The target is the PRC-barrel domain-containing protein of Christensenella hongkongensis.

Target sequence: MKKTTQLLGLPIMGIKEGMQKGIVTDFMIDANTKKVKYLILREGKSYFFSVVKVEDIFGVGENFVTTPTIENIKALGNTESEMMEAFYMEGTTAVSSNGNIIGTIESYDFDEKTGEIISLDLKDGGEIEGDKIATMANDMVFISEEGAASIPAFTQEVKQEKPQADAPEKAEELTDYQKKQREFLIGRKAGADVQSKDGSFKIEKGTVLTDELIEAAEKADVALELTLNVE

Starting nanobody, numbered sequentially along the chain: QVQLVESGGGLVQAGGSLRLSCAASRSTFRLLIIGWYRQAPGKQRELVADITTSGLPVYADSVKGRFTIARDNAKNTAYLQMNSLKPEDTAVYYCNALVRLGGFYLLWGQGTQVTVSS

The predicted pose of the binder on its target:
């Protein structure tokens, strides 16, 4: 069992390679299983992020997180991590199923072998047992003080449906972010060559960015790199 | 609509201090990696500092120990405290935000001028 603050800032080491690759900077919780699924790693001072599954962690020590091989570390934009319904715990509001605001979550303990969330730490010093977590969604964590089974909808036939775009406000914000990024890019020139990781897509320095090129860069997962490298 | 608004720039004597603010207009602020880049005349934009959703800061080597980044999610605002300013810190400072909502999106503010005179 480890607190998130014990892992933040630690490098990850590949045992097979004897090589460090990235610094633990955040955690992705699978909202459906309520377990920490990935550690998010930052490589250098750029916006290049990667992930490693909790199940692929060998050990968590004082100085390093270890994994059997650095091949377990994948780009954050990979399909598997993008399809997961991710939840980010810190700063969310804990709310009682009985209708009370409990507090703001500051940190938590989890089992570094299984990803199980053991306890939540509140900003005001309180603590919540992880087995009382009923739902994680919409910047909230719902806590059932009598247990999740005491909530009638949780004791009925349950078919897990993927949440649709949960909040219309979040969907509108995504559209605004996409639009603002495109507005920034359209008509500018690439300030450097930008190439996809597999080499199948490339924009050469000096190329004037069009809607079609920006869309292609988005599909090739290099729109962020392009945004950092315009003139 | 999403907007990033910088404030706090200006003219200051070498050795002085400034505090930049970056306010975001939407409720997903806690999900942003937010920070600053700067661009001096004739140079490329370079990272100054950013701070992750979990509060882990990153600093450029040239500012480490002099600048401090912090975030206040209740106010949807990030702050860059700039101490011991040097003439080479003169630049336009751009707030930026990286958001992960089904993909990665990077937004830029309009920029605020910081001028450090000797």
């Amino acid at each position: 069992m480890k607190k998130t603050t014990q892992l933040l800032g630690l490098p990850i080491m590949g045992i097979k390679e004897g090589m460090q690759k990235g610094i633990v900077t955040d955690f992705m919780i699978d909202a459906n299983t309520k377990k920490v699924k990935y550690l998010i790693l930052r490589e250098g001072k750029s916006y290049f992020f990667s992930v490693v599954k909790v199940e692929d962690i060998f050990g968590v020590g004082e100085n390093f997180v270890t994994t059997p091989t650095i091949e377990n570390i994948k780009a954050l934009g990979n399909t598997e991590s993008e399809m997961m319904e991710a939840f980010y715990m810190e700063g969310t509001t804990a709310v009682s199923s009985n209708g009370n605001i409990i507090g703001t979550i500051e940190s938590y303990d989890f089992d570094e072998k299984t990803g199980e969330i053991i306890s939540l730490d509140l900003k005001d010093g309180g603590e919540i047992e992880g087995d009382k977590i009923a739902t994680m969604a919409n910047d909230m964590v719902f806590i059932s003080e009598e247990g999740a089974a005491s909530i009638p909808a949780f004791t009925q036939e349950v078919k897990q449906e993927k949440p649709q775009a949960d909040a219309p406000e979040k969907a509108e914000e995504l559209t605004d972010y996409q639009k603002k990024q495109r507005e920034f890019l359209i008509g500018r020139k690439a300030g450097a060559d930008v190439q996809s990781k597999d080499g199948s897509f490339k924009i050469e320095k000096g190329t004037v960015l069009t809607d079609e090129l920006i869309e292609a860069a988005e599909k090739a997962d290099v729109a962020l790199e392009l945004t950092l490298n315009v003139e | 609509q999403v907007q990033l608004v910088e404030s706090g720039g200006g003219l200051v004597q070498a050795g002085g201090s400034l505090r930049l603010s970056c306010a975001a207009s939407r409720s997903t602020f806690r999900l942003l990696i937010i920070g600053w880049y700067r661009q001096a005349p004739g140079k490329q934009r370079e990272l100054v500092a950013d701070i992750t959703t979990s509060g882990l800061p990153v600093y450029a080597d040239s500012v480490k120990g002099r600048f401090t980044i912090a975030r206040d999610n209740a106010k949807n605002t990030a702050y860059l405290q700039m101490n011991s300013l040097k003439p080479e810190d003169t630049a336009v400072y751009y707030c930026n935000a990286l958001v992960r909502l089904g993909g990665f999106y990077l937004l830029w503010g309009q920029g605020t001028q910081v001028t450090v005179s000797s």

All structures and binding effects described here are computed, and none has been measured.

## Mutant 1: Thr52

With Thr52→Ile in the nanobody's CDR2, predicted affinity falls sharply. The threonine only grazes target Thr25, and the mutant cannot be placed reliably. The site may not accommodate a larger branched group in place of the hydroxyl.

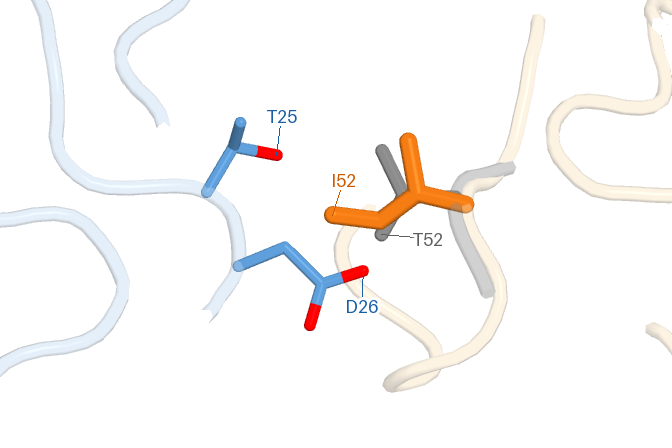
Thr52→Ile overlaid on the earlier pose, with the old side chain gray, the new one orange, and target Thr25 and Asp26 blue. The close-ups each come from a single predicted structure, whose polar contacts are dashed; the discussion ignores those that don't recur across predictions.

## Mutant 2: Thr53 and Leu106

The calculation favors Thr53→Ser + Leu106→Ala, which replaces the starting design as the incumbent. In CDR2, Ser53 keeps the hydrogen bond to target Asp26 and adds another through its own backbone. In CDR3, Ala106 still touches target Thr227 but gives up Tyr47, Leu224 and Leu228. Better hydrogen bonding may outweigh the lost packing, though neither change is tested alone.

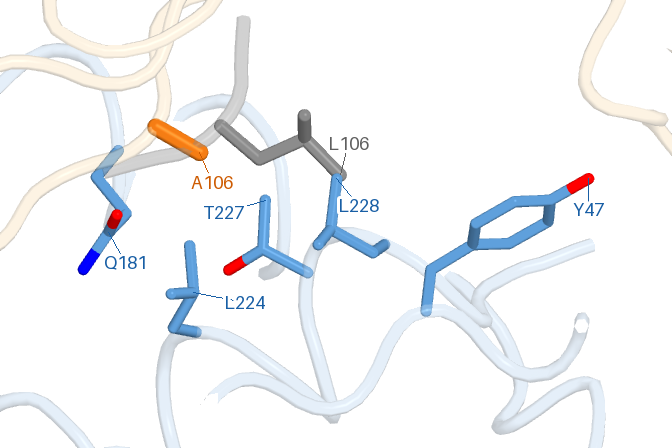
Leu106→Ala beside target Tyr47, Leu224, Thr227 and Leu228.

## Mutant 3: Thr28

Thr28→Asn, in CDR1, is strongly disfavored. Neither side chain holds a lasting contact with the target, so the contacts do not explain the loss.

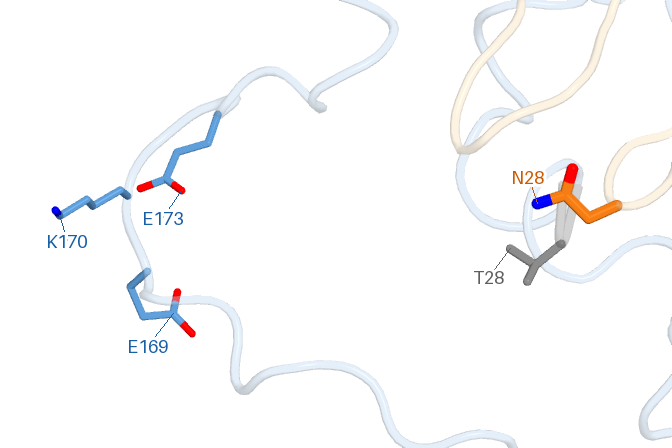
Thr28→Asn with target Glu169, Lys170 and Glu173.

## Mutant 4: Phe29 and Leu56

Phe29→Leu + Leu56→Ala lowers predicted affinity steeply, leaving no dependable pose. In the incumbent, Phe29 of CDR1 just brushes target Tyr177, while Leu56 of CDR2 covers target Leu8, Gly9 and Thr25. Alanine probably cannot cover that patch, but the missing ring could also unsettle CDR1.

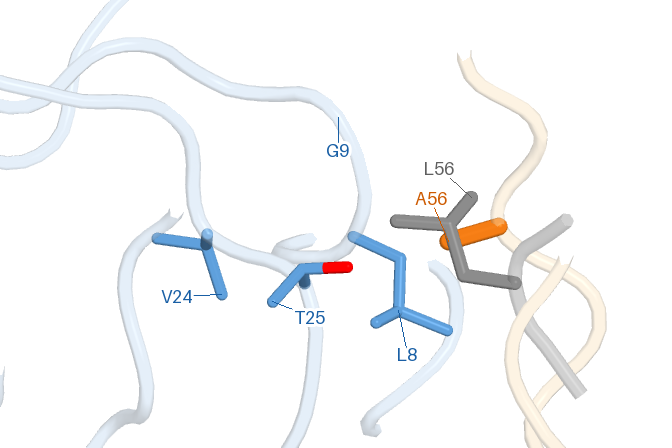
Leu56→Ala near target Leu8, Gly9 and Thr25.

## Mutant 5: Val58

Predicted affinity rises with Val58→Phe in CDR2, and the change is kept. Both side chains lie against target Arg42, but an aromatic ring plausibly offers arginine a broader surface and some cation–π attraction. The gain comes despite a lost salt bridge between binder Arg26 and target Glu169.

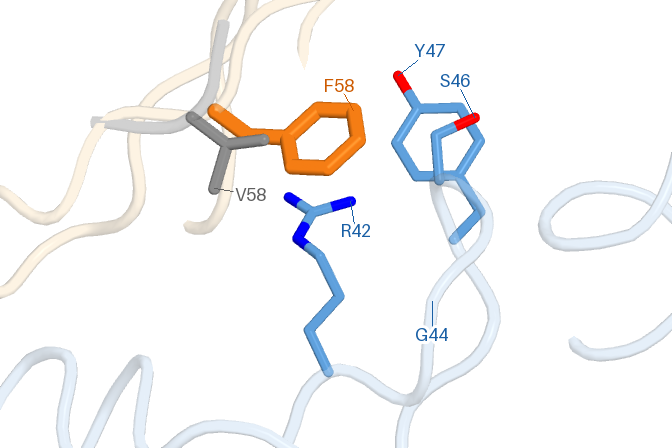
Val58→Phe beside target Arg42, Ser46 and Tyr47.

## Mutant 6: Leu32

The calculation strongly disfavors Leu32→Phe in CDR1. Leucine rests on target Tyr88, whereas the ring meets Asp26 and Ile40. Binder Arg100 also loses its hydrogen bonds to the target backbone at Met84 and Ala86, suggesting that the extra bulk disturbs CDR3.

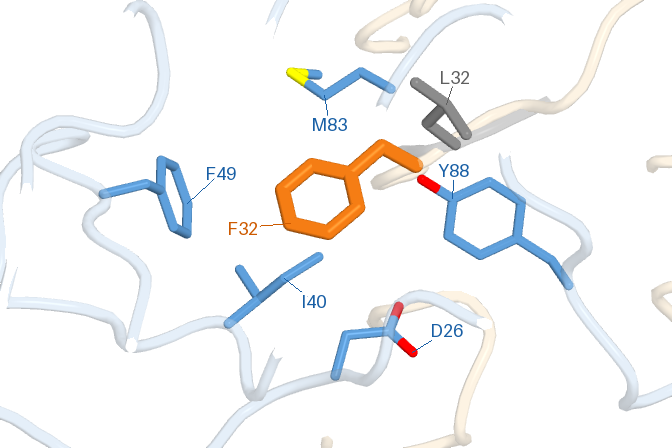
Leu32→Phe among target Asp26, Ile40 and Tyr88.

## Mutant 7: Thr28 and Ser54

For Thr28→Gln + Ser54→Tyr, predicted affinity drops far below the incumbent's, and no convincing pose emerges. Thr28 only skims the target, but Ser54 in CDR2 hydrogen-bonds to target Asp26 and Glu90 and nestles against Leu8 and Phe27. Tyrosine is probably too large for that niche, although the change at 28 may contribute.

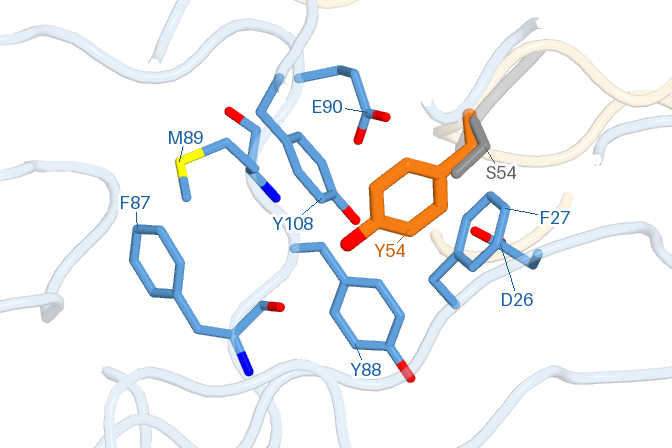
Ser54→Tyr overlaid on the earlier pose, with target Asp26, Phe27 and Glu90.

## Mutant 8: Leu32 and Leu107

Leu32→Ile + Leu107→Tyr is heavily disfavored. Ile32 stays against target Tyr88, but Tyr107 in CDR3 loses the leucine's contact with target Tyr177. The pose shifts, and the backbone of binder Val2 no longer hydrogen-bonds to that same tyrosine. A looser hold on Tyr177 is a plausible cause, without clearing Ile32.

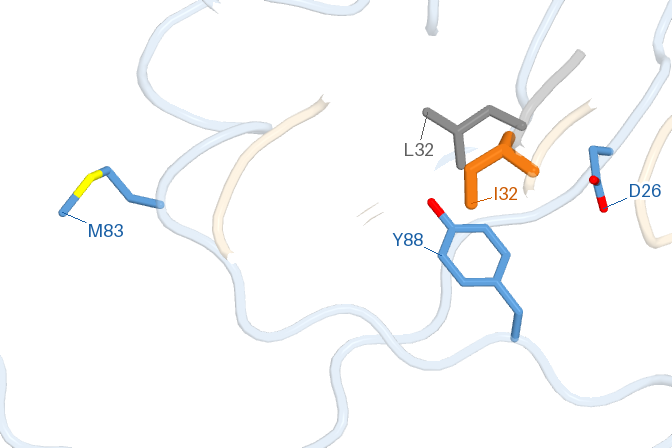
Leu32→Ile with target Asp26, Met83 and Tyr88.

## Mutant 9: Thr52 and Tyr105

Predicted affinity falls with Thr52→Tyr + Tyr105→Phe. Phe105 in CDR3 preserves the contacts with target Leu174, Tyr177 and Gln178. Tyr52 trades a hydrogen bond to the backbone of target Thr25 for one to Arg42, and binder Ser54 loses bonds to target Asp26 and Glu90. This points tentatively to CDR2, with the new bond perhaps offsetting some of the damage.

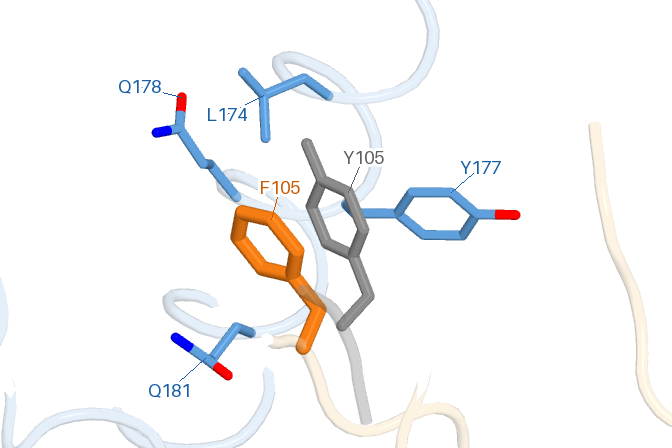
Tyr105→Phe beside target Leu174, Tyr177 and Gln178.

## Mutant 10: Asp50

Asp50→Trp, in CDR2, brings a large fall in predicted affinity. The salt bridge to target Arg42 disappears, and the nanobody adopts a different pose with the indole against target Thr25. The charge pair likely helps set the binder's orientation.

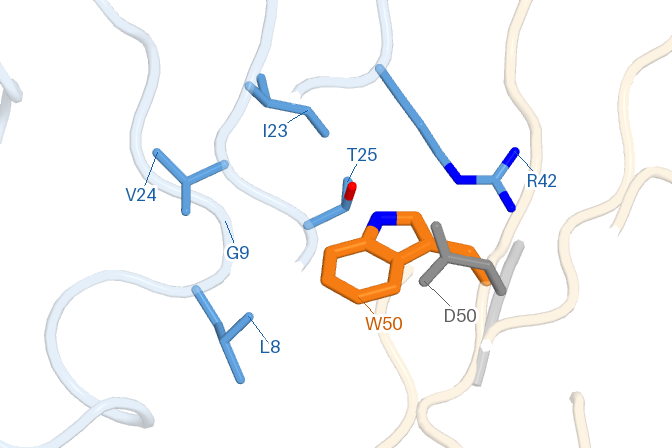
Asp50→Trp near target Thr25 and Arg42, with the old binder superposed on the new pose.

## Mutant 11: Thr52 and Gly103

Thr52→Leu + Gly103→Phe is strongly disfavored by the calculation. Leu52 lacks the hydroxyl and loses the bond to the backbone of target Thr25. In CDR3, where glycine hardly reaches target Met84, Phe103 meets target Tyr177, Lys180, Gln181, Phe184 and Thr227 in a shifted pose. Binder Ser53 and Ser54 both lose contacts, and the new packing apparently cannot compensate.

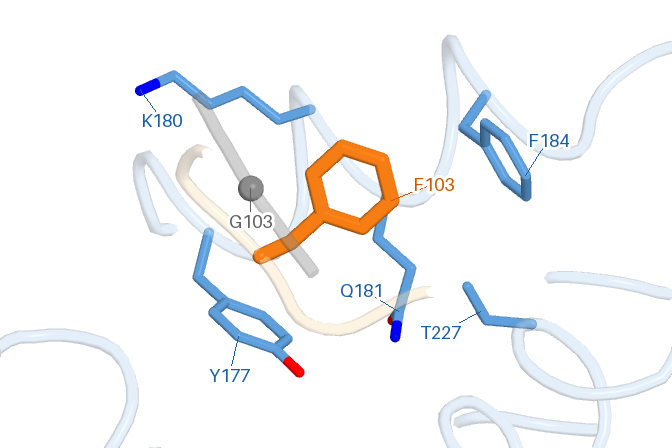
Gly103→Phe with target Tyr177, Gln181 and Phe184, the old binder superposed on the new pose.

## Mutant 12: Thr52 and Gly103

Thr52→Ala + Gly103→Leu leaves predicted affinity essentially unchanged, so the incumbent stays. Ala52 still fits against target Thr25 and Asp26, without the hydrogen bond, and Leu103 reaches target Glu82. As the pose shifts, binder Arg100 gains bonds to the target backbone while binder Ser54 loses one to target Asp26. Gains and losses may simply cancel.

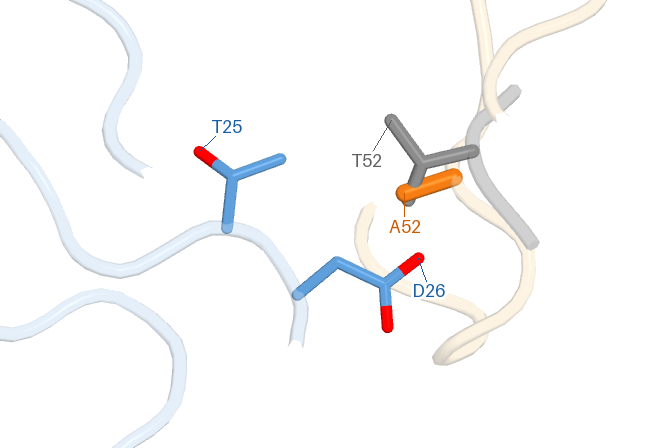
Thr52→Ala beside target Thr25 and Asp26.

## Mutant 13: Thr52 and Leu101

With Thr52→Ser + Leu101→Thr, predicted affinity rises, and both changes pass into the incumbent. Ser52 retains threonine's packing and its bond to the backbone of target Thr25. Thr101 in CDR3 leaves target Pro168 but stays on Tyr177. Elsewhere, binder Leu47 gains a backbone hydrogen bond to target Tyr47, and binder Leu98 reaches target Leu76, though some bonds to target Glu90 go. The smaller side chains may let the loops settle better, but their effects cannot be separated.

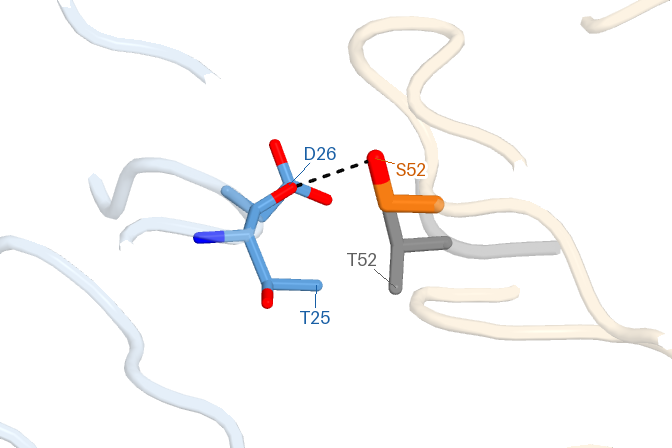
Thr52→Ser beside target Thr25 and Asp26.

## Mutant 14: Thr28 and Leu32

The calculation heavily disfavors Thr28→Asn + Leu32→Phe. Position 28 still has no stable partner, and Phe32 gives up the leucine's contacts with target Ile40 and Tyr88 as the pose moves. Each change is also costly alone on an earlier incumbent, so both may contribute.

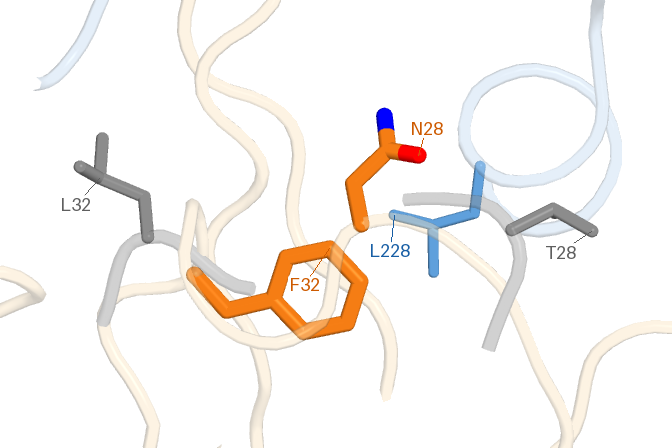
Thr28→Asn + Leu32→Phe with target Leu228, the old binder superposed on the new pose.

## Mutant 15: Phe29 and Phe104

Phe29→Val + Phe104→Arg lowers predicted affinity. The pose shifts, and Val29 loses the ring's contact with target Tyr177. Phe104 in CDR3 sits among target Met28, Leu76, Gly77, Ser81 and Glu82, a patch that arginine only skirts. That partly hydrophobic surface probably suits a ring better than a flexible cation, though either change could be responsible.

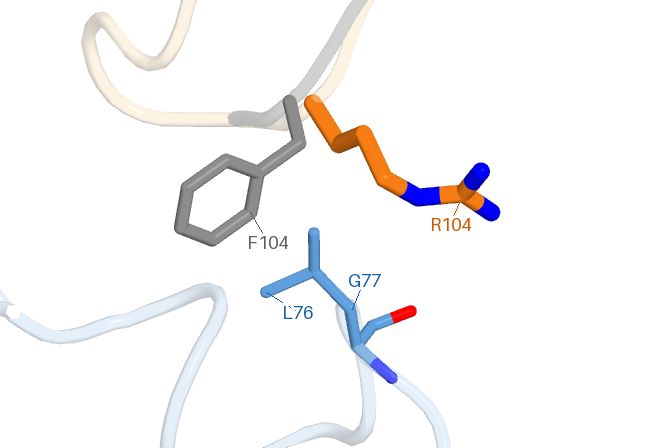
Phe104→Arg near target Leu76 and Gly77, with the old binder superposed on the new pose.

## Mutant 16: Asp50

Predicted affinity falls sharply with Asp50→Tyr, and the mutant finds no trustworthy pose. Like tryptophan, tyrosine is bulky and cannot form the salt bridge to target Arg42. Lost charge, crowding or both could account for the result.

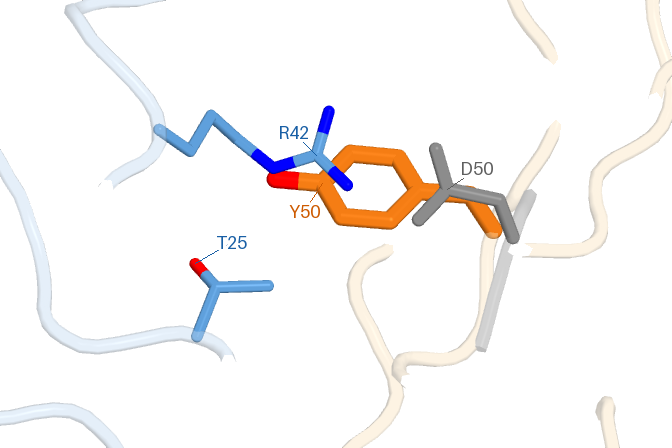
Asp50→Tyr overlaid on the earlier pose, with target Thr25 and Arg42.

## What the predictions favor

The best design is mutant 13, with predicted affinity far above the start and a confidently modelled interface. It carries Thr52→Ser + Thr53→Ser + Val58→Phe + Leu101→Thr + Leu106→Ala.

Final sequence: QVQLVESGGGLVQAGGSLRLSCAASRSTFRLLIIGWYRQAPGKQRELVADISSSGLPFYADSVKGRFTIARDNAKNTAYLQMNSLKPEDTAVYYCNALVRTGGFYALWGQGTQVTVSS

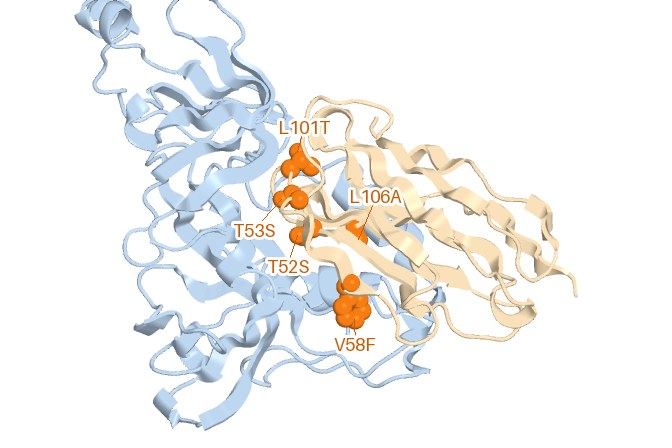
The final complex, target pale blue and binder pale orange, with side chains that differ from the start as orange spheres.

The predictions favor small hydroxyl-bearing residues at binder positions 52 to 54, where serines hydrogen-bond to target Thr25, Asp26 and Glu90, with binder Leu56 covering the adjacent surface. Target Arg42 is best served by an aspartate at binder position 50 and an aromatic ring at 58, the only gain traced to a single change.

Elsewhere, the favored designs keep binder Leu32 against target Tyr88 and binder Phe104 on the patch around target Leu76. Target Tyr177 is surrounded by the binder's aromatic Phe29 and Tyr105 and aliphatic Leu107, while binder Arg100 hydrogen-bonds to the target backbone. Smaller residues suit binder positions 101 and 106, at least alongside their partner changes.

The calculations argue against large side chains at binder positions 52 and 54, aromatics at 32 and 50, and, for reasons the contacts leave open, asparagine at 28. Added bulk is a poor trade here when it costs the polar contacts of CDR2.